# Substitutions in a minibinder against an archaeal transcription factor

The target, from a transcription factor of Candidatus Methanomassiliicoccus intestinalis: MIKYKVAQLCQQDALSIIPIEKIAVDMEKTTEHLIKNGFLTENQTVMVTASKDKVIVSIYKNGRILVSGTTSKEAAEKIGREIYEIQEQKDACTSK

The starting minibinder, 86 residues long: SNNDALFNEDEFRAVLEKLIKKGSKGGPPPKEKVYDFGRSLLKVFPDMTIAEFALTAVNQPKFSGYSYSAIALTAREVFKEIKAEQ

A model of the two together, with the target as the first chain:
């Protein structure tokens, strides 16, 4: 399970999610998942941008996430966990 | 009434397409707007690049109407100023 912290951006309608340990985001897998879940999603190589219901999610290769258009920590955490679950899943296959 | 000659459908479409192409604001965003957003982002993402910032900002409502290139142009100067404060 990926551990993270959440911090609101000062004077912005946005929250950041910062992984405690280094992670690498699978941009193609993340893009496919978000499209299937109804996000308007764009893979821009260095980051993925997705939007739904006035919320905009920016996902960077190093696992940092910006959730804008909300001040709800709970909404941002729900989105962050969804994205981190993609990186944790290997199609129910144990890689060890 | 002041009916001018109506455009035919093709002429109307051409005029509309010209108006759509001019939907951008045609210049870089105000430096203060880039500074405010950039300062907040660099506090949490201190190694954010100009490219990452511009890609992030271009999709935000507060930067509606500005292109990636326009935002990046302003961000180059603004990031220098922010980093000089630190």
């Amino acid at each position: 399970m990926i551990k993270y912290k959440v911090a609101q951006l000062c004077q912005q309608d946005a929250l950041s999610i910062i992984p405690i340990e280094k992670i690498a985001v699978d941009m193609e897998k993340t893009t496919e998942h978000l499209i299937k879940n109804g996000f308007l999603t764009e893979n821009q190589t260095v980051m993925v941008t997705a939007s739904k219901d006035k919320v905009i999610v920016s996902i960077y290769k190093n696992g940092r996430i910006l959730v804008s258009g909300t001040t709800s920590k709970e909404a941002a955490e729900k989105i962050g966990r969804e994205i981190y679950e993609i990186q944790e899943q290997k199609d129910a296959c144990t890689s060890k | 009434s002041n009916n001018d000659a109506l455009f035919n459908e093709d002429e109307f479409r051409a005029v509309l397409e010209k108006l759509i192409k001019k939907g951008s604001k045609g210049g870089p965003p105000p430096k203060e707007k880039v500074y405010d957003f950039g300062r907040s982002l660099l506090k949490v993402f201190p190694d954010m690049t100009i490219a990452e910032f511009a890609l992030t900002a271009v999709n935000q409502p507060k930067f509606s109407g500005y292109s990636y290139s326009a935002i990046a142009l302003t961000a180059r100067e603004v990031f220098k100023e922010i980093k000089a404060e630190q």

The site spans target strands carrying S16, Y60, R64, L66 and S68, and loops carrying L9 and Q12. Binding has not been measured: every structure and outcome here comes from a predictive model.

Each trial is compared with the reference, the best design so far. Residues belong to the binder unless marked as the target's.

## Trial 1: F45→Y

Problem: Loop residue F45 rests against target S16, Y60 and R64. In which direction does F45→Y push predicted binding?

Solution: Downward. Tyrosine keeps those contacts, reaches target I18 and hydrogen-bonds to target S16 and the I65 backbone, while E52 leaves target Y60. The new bonds may not repay the cost of burying a hydroxyl.

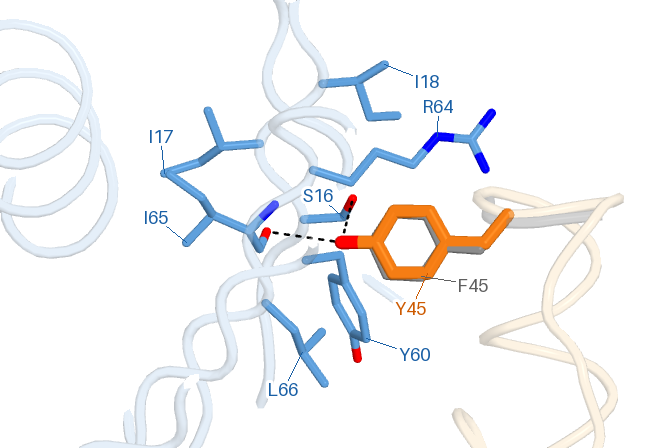
F45→Y, with the old side chain gray, the new one orange and target residues, including S16, Y60 and I65, blue. Here and below, any dashes link polar atoms that lie close in one sampled model; some don't hold up in repeat predictions, and the text doesn't count them.

## Trial 2: F45→M

Problem: Is replacing the same ring with methionine predicted to strengthen or weaken binding?

Solution: To weaken it greatly. The model finds no reliable placement for the binder. A flexible chain probably cannot reproduce the ring's broad, flat packing.

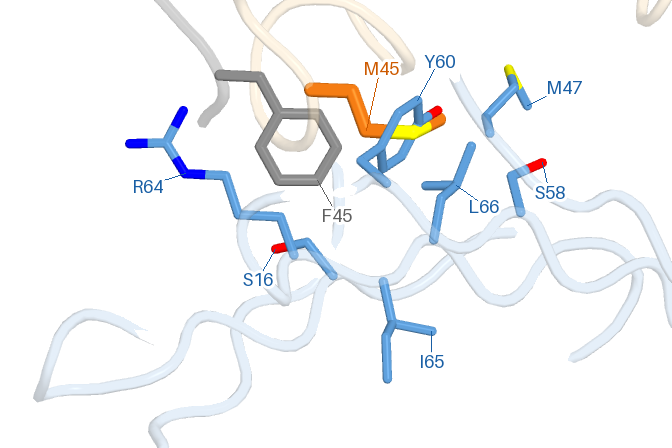
F45→M overlaid on the reference pose, near target S16, Y60 and R64.

## Trial 3: L41→Q

Problem: L41, in helix 3, packs against target L9 and L66. Would L41→Q give a better binder?

Solution: No, a far worse one is predicted, with no dependable binding mode. A polar amide likely suits these two leucines poorly.

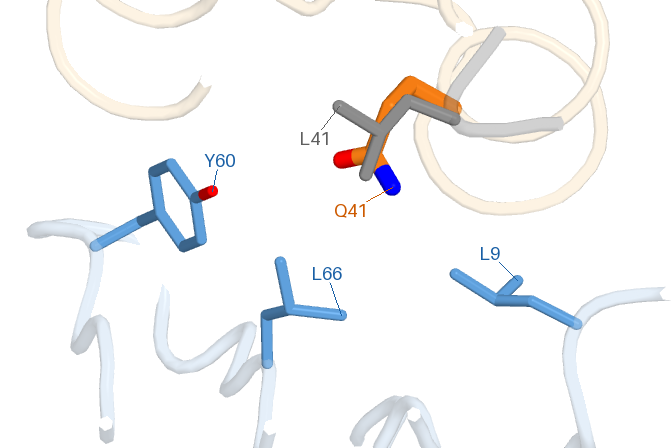
L41→Q beside target L9, Y60 and L66.

## Trial 4: K62→N

Problem: Loop residue K62 hydrogen-bonds to target Q12. Which way does K62→N move predicted binding?

Solution: It stays about level, so the reference stands. Asparagine only grazes target Q12, and S40 loses its hold on that residue too, suggesting that these contacts contribute little.

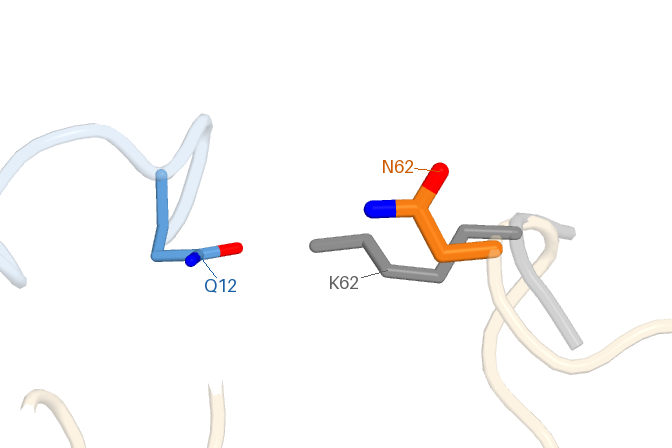
K62→N beside target Q12.

## Trial 5: L41→E

Problem: L41→E puts a carboxylate where leucine meets target L9 and L66. Is stronger or weaker binding expected?

Solution: Much weaker, and the modelled complex becomes uncertain. As with glutamine, the likely cost is taking a polar group out of water to face hydrocarbon.

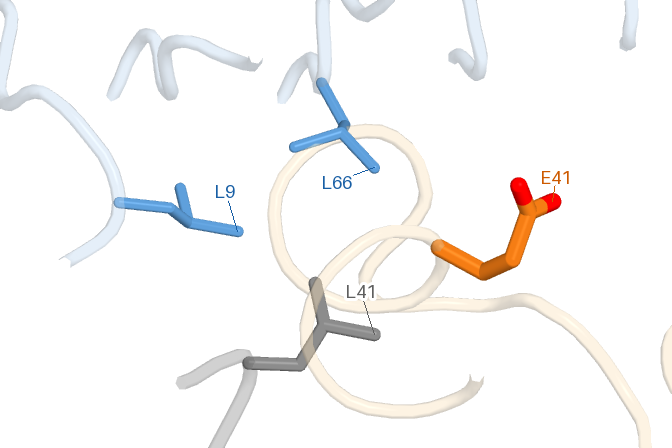
L41→E overlaid on the reference pose, near target L9 and L66.

## Trial 6: D47→W

Problem: Loop residue D47 forms a salt bridge with target R64. Would ordering D47→W get you a better binder?

Solution: No, the prediction is far worse. Tryptophan lies against target R64, and V44 loses contact with target S16. Bulk apparently cannot replace the charge pairing.

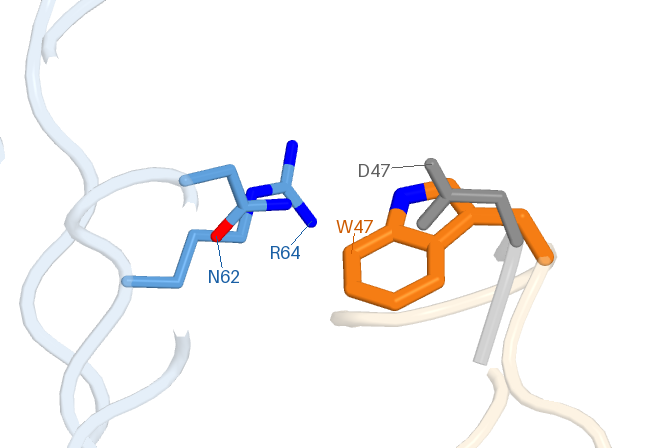
D47→W beside target N62 and R64.

## Trial 7: T56→L

Problem: T56, in helix 4, hydrogen-bonds to target Y60. In which direction does T56→L push computed binding?

Solution: Sharply downward, leaving no trustworthy pose. Leucine lacks the hydroxyl and is larger, so a missing bond, crowding or both could be responsible.

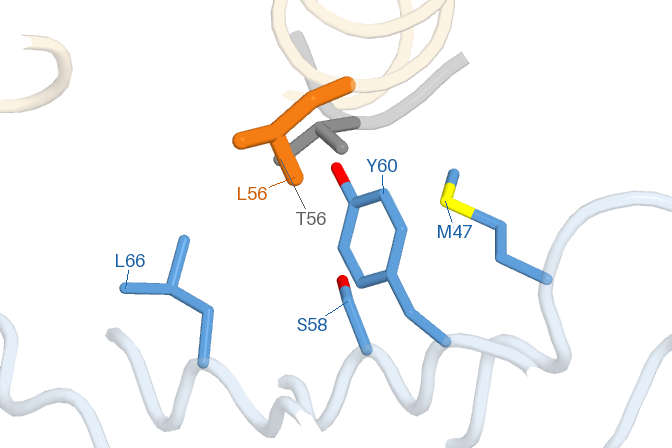
T56→L among target M47, S58, Y60 and L66.

## Trial 8: Q60→R

Problem: Loop residue Q60 hydrogen-bonds to target S68. Is Q60→R predicted to strengthen or weaken binding?

Solution: To weaken it. Arginine keeps the bond, while D36 replaces S40 as a hydrogen-bond partner of target Q12. The contacts offer no clear explanation, though length or positive charge may matter.

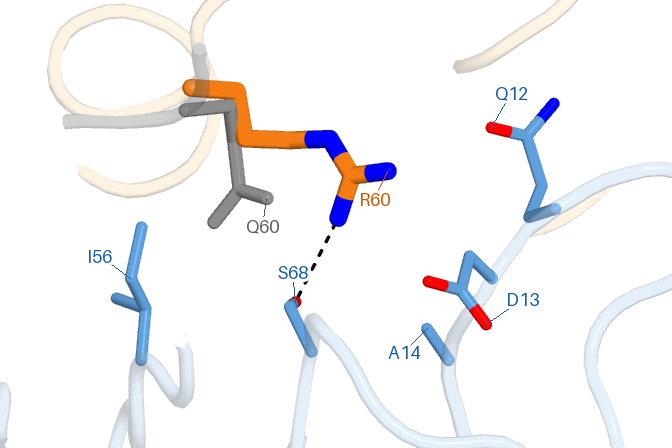
Q60→R near target Q12, I56 and S68.

## Trial 9: E52→M

Problem: E52, in helix 4, leans on target Y60. Would E52→M improve on the reference?

Solution: No, it is predicted to bind worse. Methionine still meets target Y60. The bond from S40 to target Q12 disappears, but that loss is harmless in trial 4, so removing the negative charge is a likelier cause.

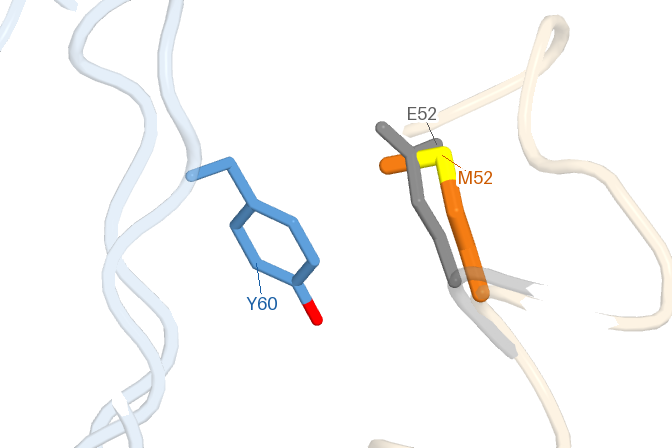
E52→M beside target Y60.

## Trial 10: K33→E

Problem: K33, in helix 3, makes no lasting target contact. Which way does K33→E push predicted binding?

Solution: Upward, and this variant becomes the reference. E33 has no steady partner on the target either, and S40 lets go of target Q12. Contacts do not explain the gain; longer-range electrostatics might.

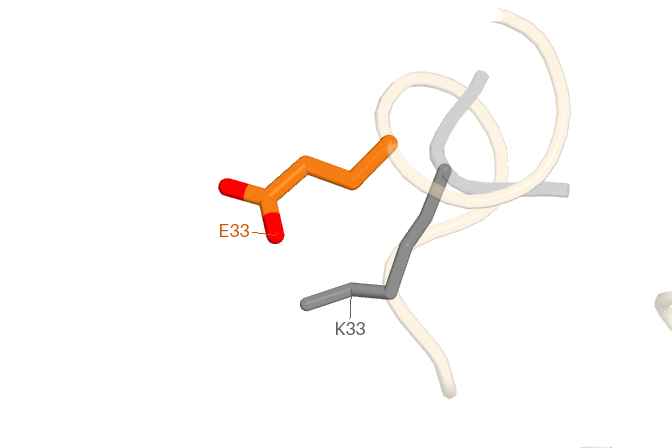
K33→E, with no target residue close enough to draw.

## Trial 11: F45→M

Problem: With E33 in place, F45 touches target S16, I18, Y60 and R64. Is F45→M expected to strengthen or weaken binding here?

Solution: To weaken it severely, again without a convincing pose. The ring seems just as necessary in this background.

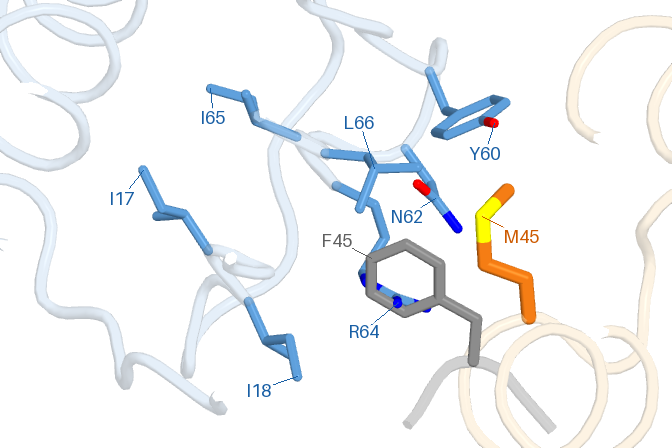
F45→M near target I18, Y60 and R64.

## Trial 12: D4→E

Problem: D4, in helix 1, has no persistent target contact. Would D4→E give a better binder?

Solution: No, a roughly equivalent one is predicted, and D4 stays. Glutamate keeps the charge and likewise does not engage the target, so presumably little changes.

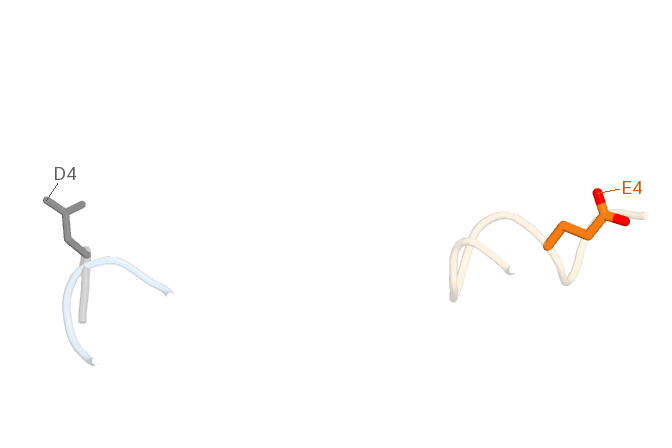
D4→E, with the earlier binder overlaid on the new pose and no target residue nearby.

## Trial 13: S69→A

Problem: S69, in helix 5, lacks a steady target contact. In which direction does S69→A push modelled binding?

Solution: Upward, so A69 joins E33 in the reference. Alanine makes no regular contact itself, but in helix 2, E11 now packs against target V46 and K22 forms a salt bridge with target E42. Alanine favors helices and may stabilize the fold in a way that brings helix 2 into play.

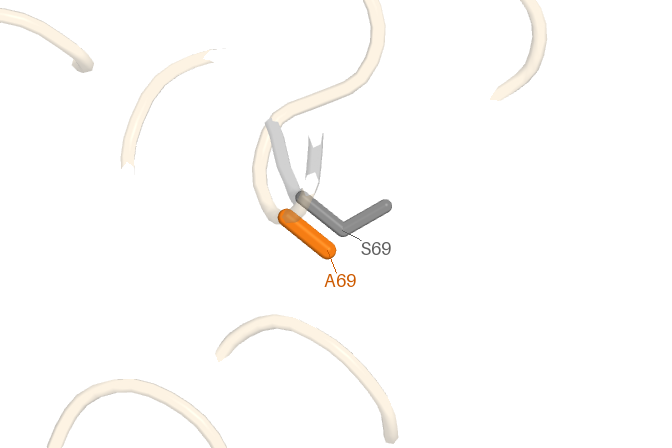
S69→A, with no target residue within drawing range.

## Trial 14: F45→M

Problem: In the K33→E/S69→A reference, F45 still meets target S16, I18, Y60 and R64. Is F45→M predicted to strengthen or weaken binding?

Solution: To weaken it greatly once more, with the binder's placement unresolved. The helix 2 contacts apparently cannot compensate for losing the ring.

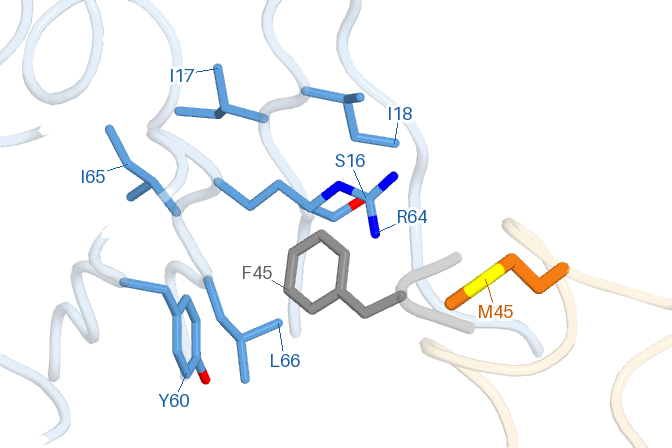
F45→M overlaid on the reference pose, near target S16, I18, Y60 and R64.

## Trial 15: E17→K

Problem: E17, in helix 2, has no consistent target contact. Would ordering E17→K get you a better binder?

Solution: No, a far worse one is predicted. Lysine gains no steady contact, E11 and E52 lose target V46, and the bridge from K22 to target E42 breaks. Reversing the charge may shift helix 2.

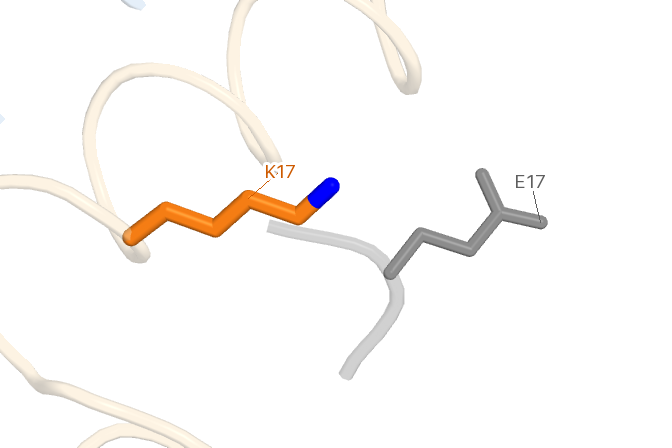
E17→K, with the earlier binder overlaid on the new pose and no target residue nearby.

## Trial 16: A14→K

Problem: A14, also in helix 2, has no stable target contact. Which way does A14→K move predicted binding?

Solution: Steeply downward. K14 finds no lasting target partner, and the same contacts with target V46 and E42 vanish. Added positive charge is a plausible shared cause, although bulk may also matter here.

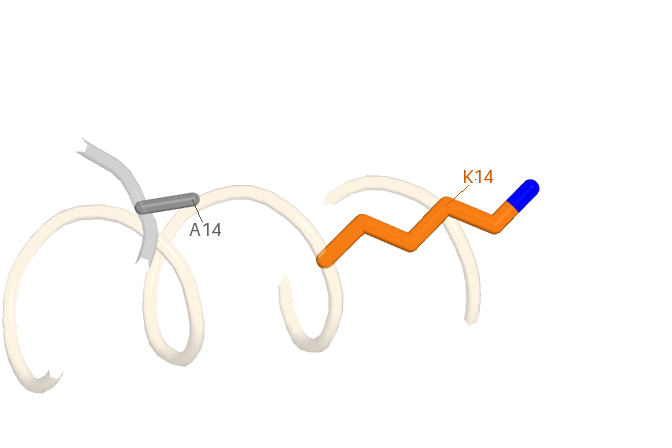
A14→K, with the earlier binder overlaid on the new pose and no target residue nearby.

## The final design

The best design carries K33→E/S69→A: SNNDALFNEDEFRAVLEKLIKKGSKGGPPPKEEVYDFGRSLLKVFPDMTIAEFALTAVNQPKFSGYSYAAIALTAREVFKEIKAEQ

Its predicted binding is far better than the starting design's, and its interface is modelled with confidence, although neither substituted residue steadily touches the target.

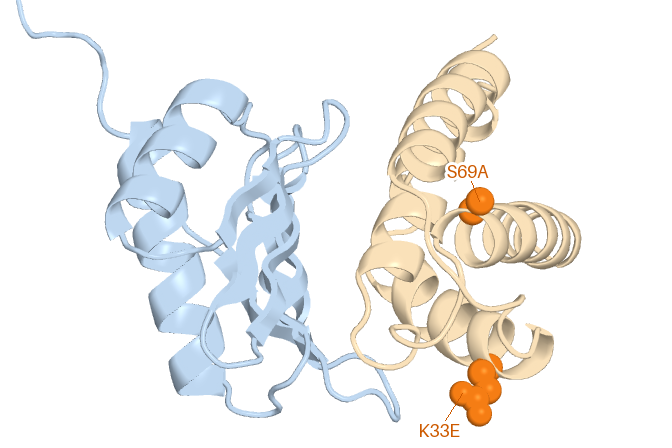
The final complex, with the target pale blue, the binder pale orange and K33→E/S69→A as orange spheres.

## What this target wants

The predictions favor a hydrophobic center: leucine at binder position 41 against target L9 and L66, and phenylalanine at 45 against target S16, I18, Y60 and R64. Around it, they favor an acidic residue at 47 for target R64, a small hydrogen-bonding side chain at 56 for target Y60, glutamate at 52 and glutamine at 60. Hydrogen bonds to target Q12 appear dispensable.

Beyond the direct contacts, they favor glutamate at 33 and alanine at 69, with helix 2 reaching target E42, T45 and V46. They argue against polar side chains at 41, methionine or tyrosine at 45, bulky hydrophobic replacements at 47 or 56, arginine at 60, and lysine at 14 or 17.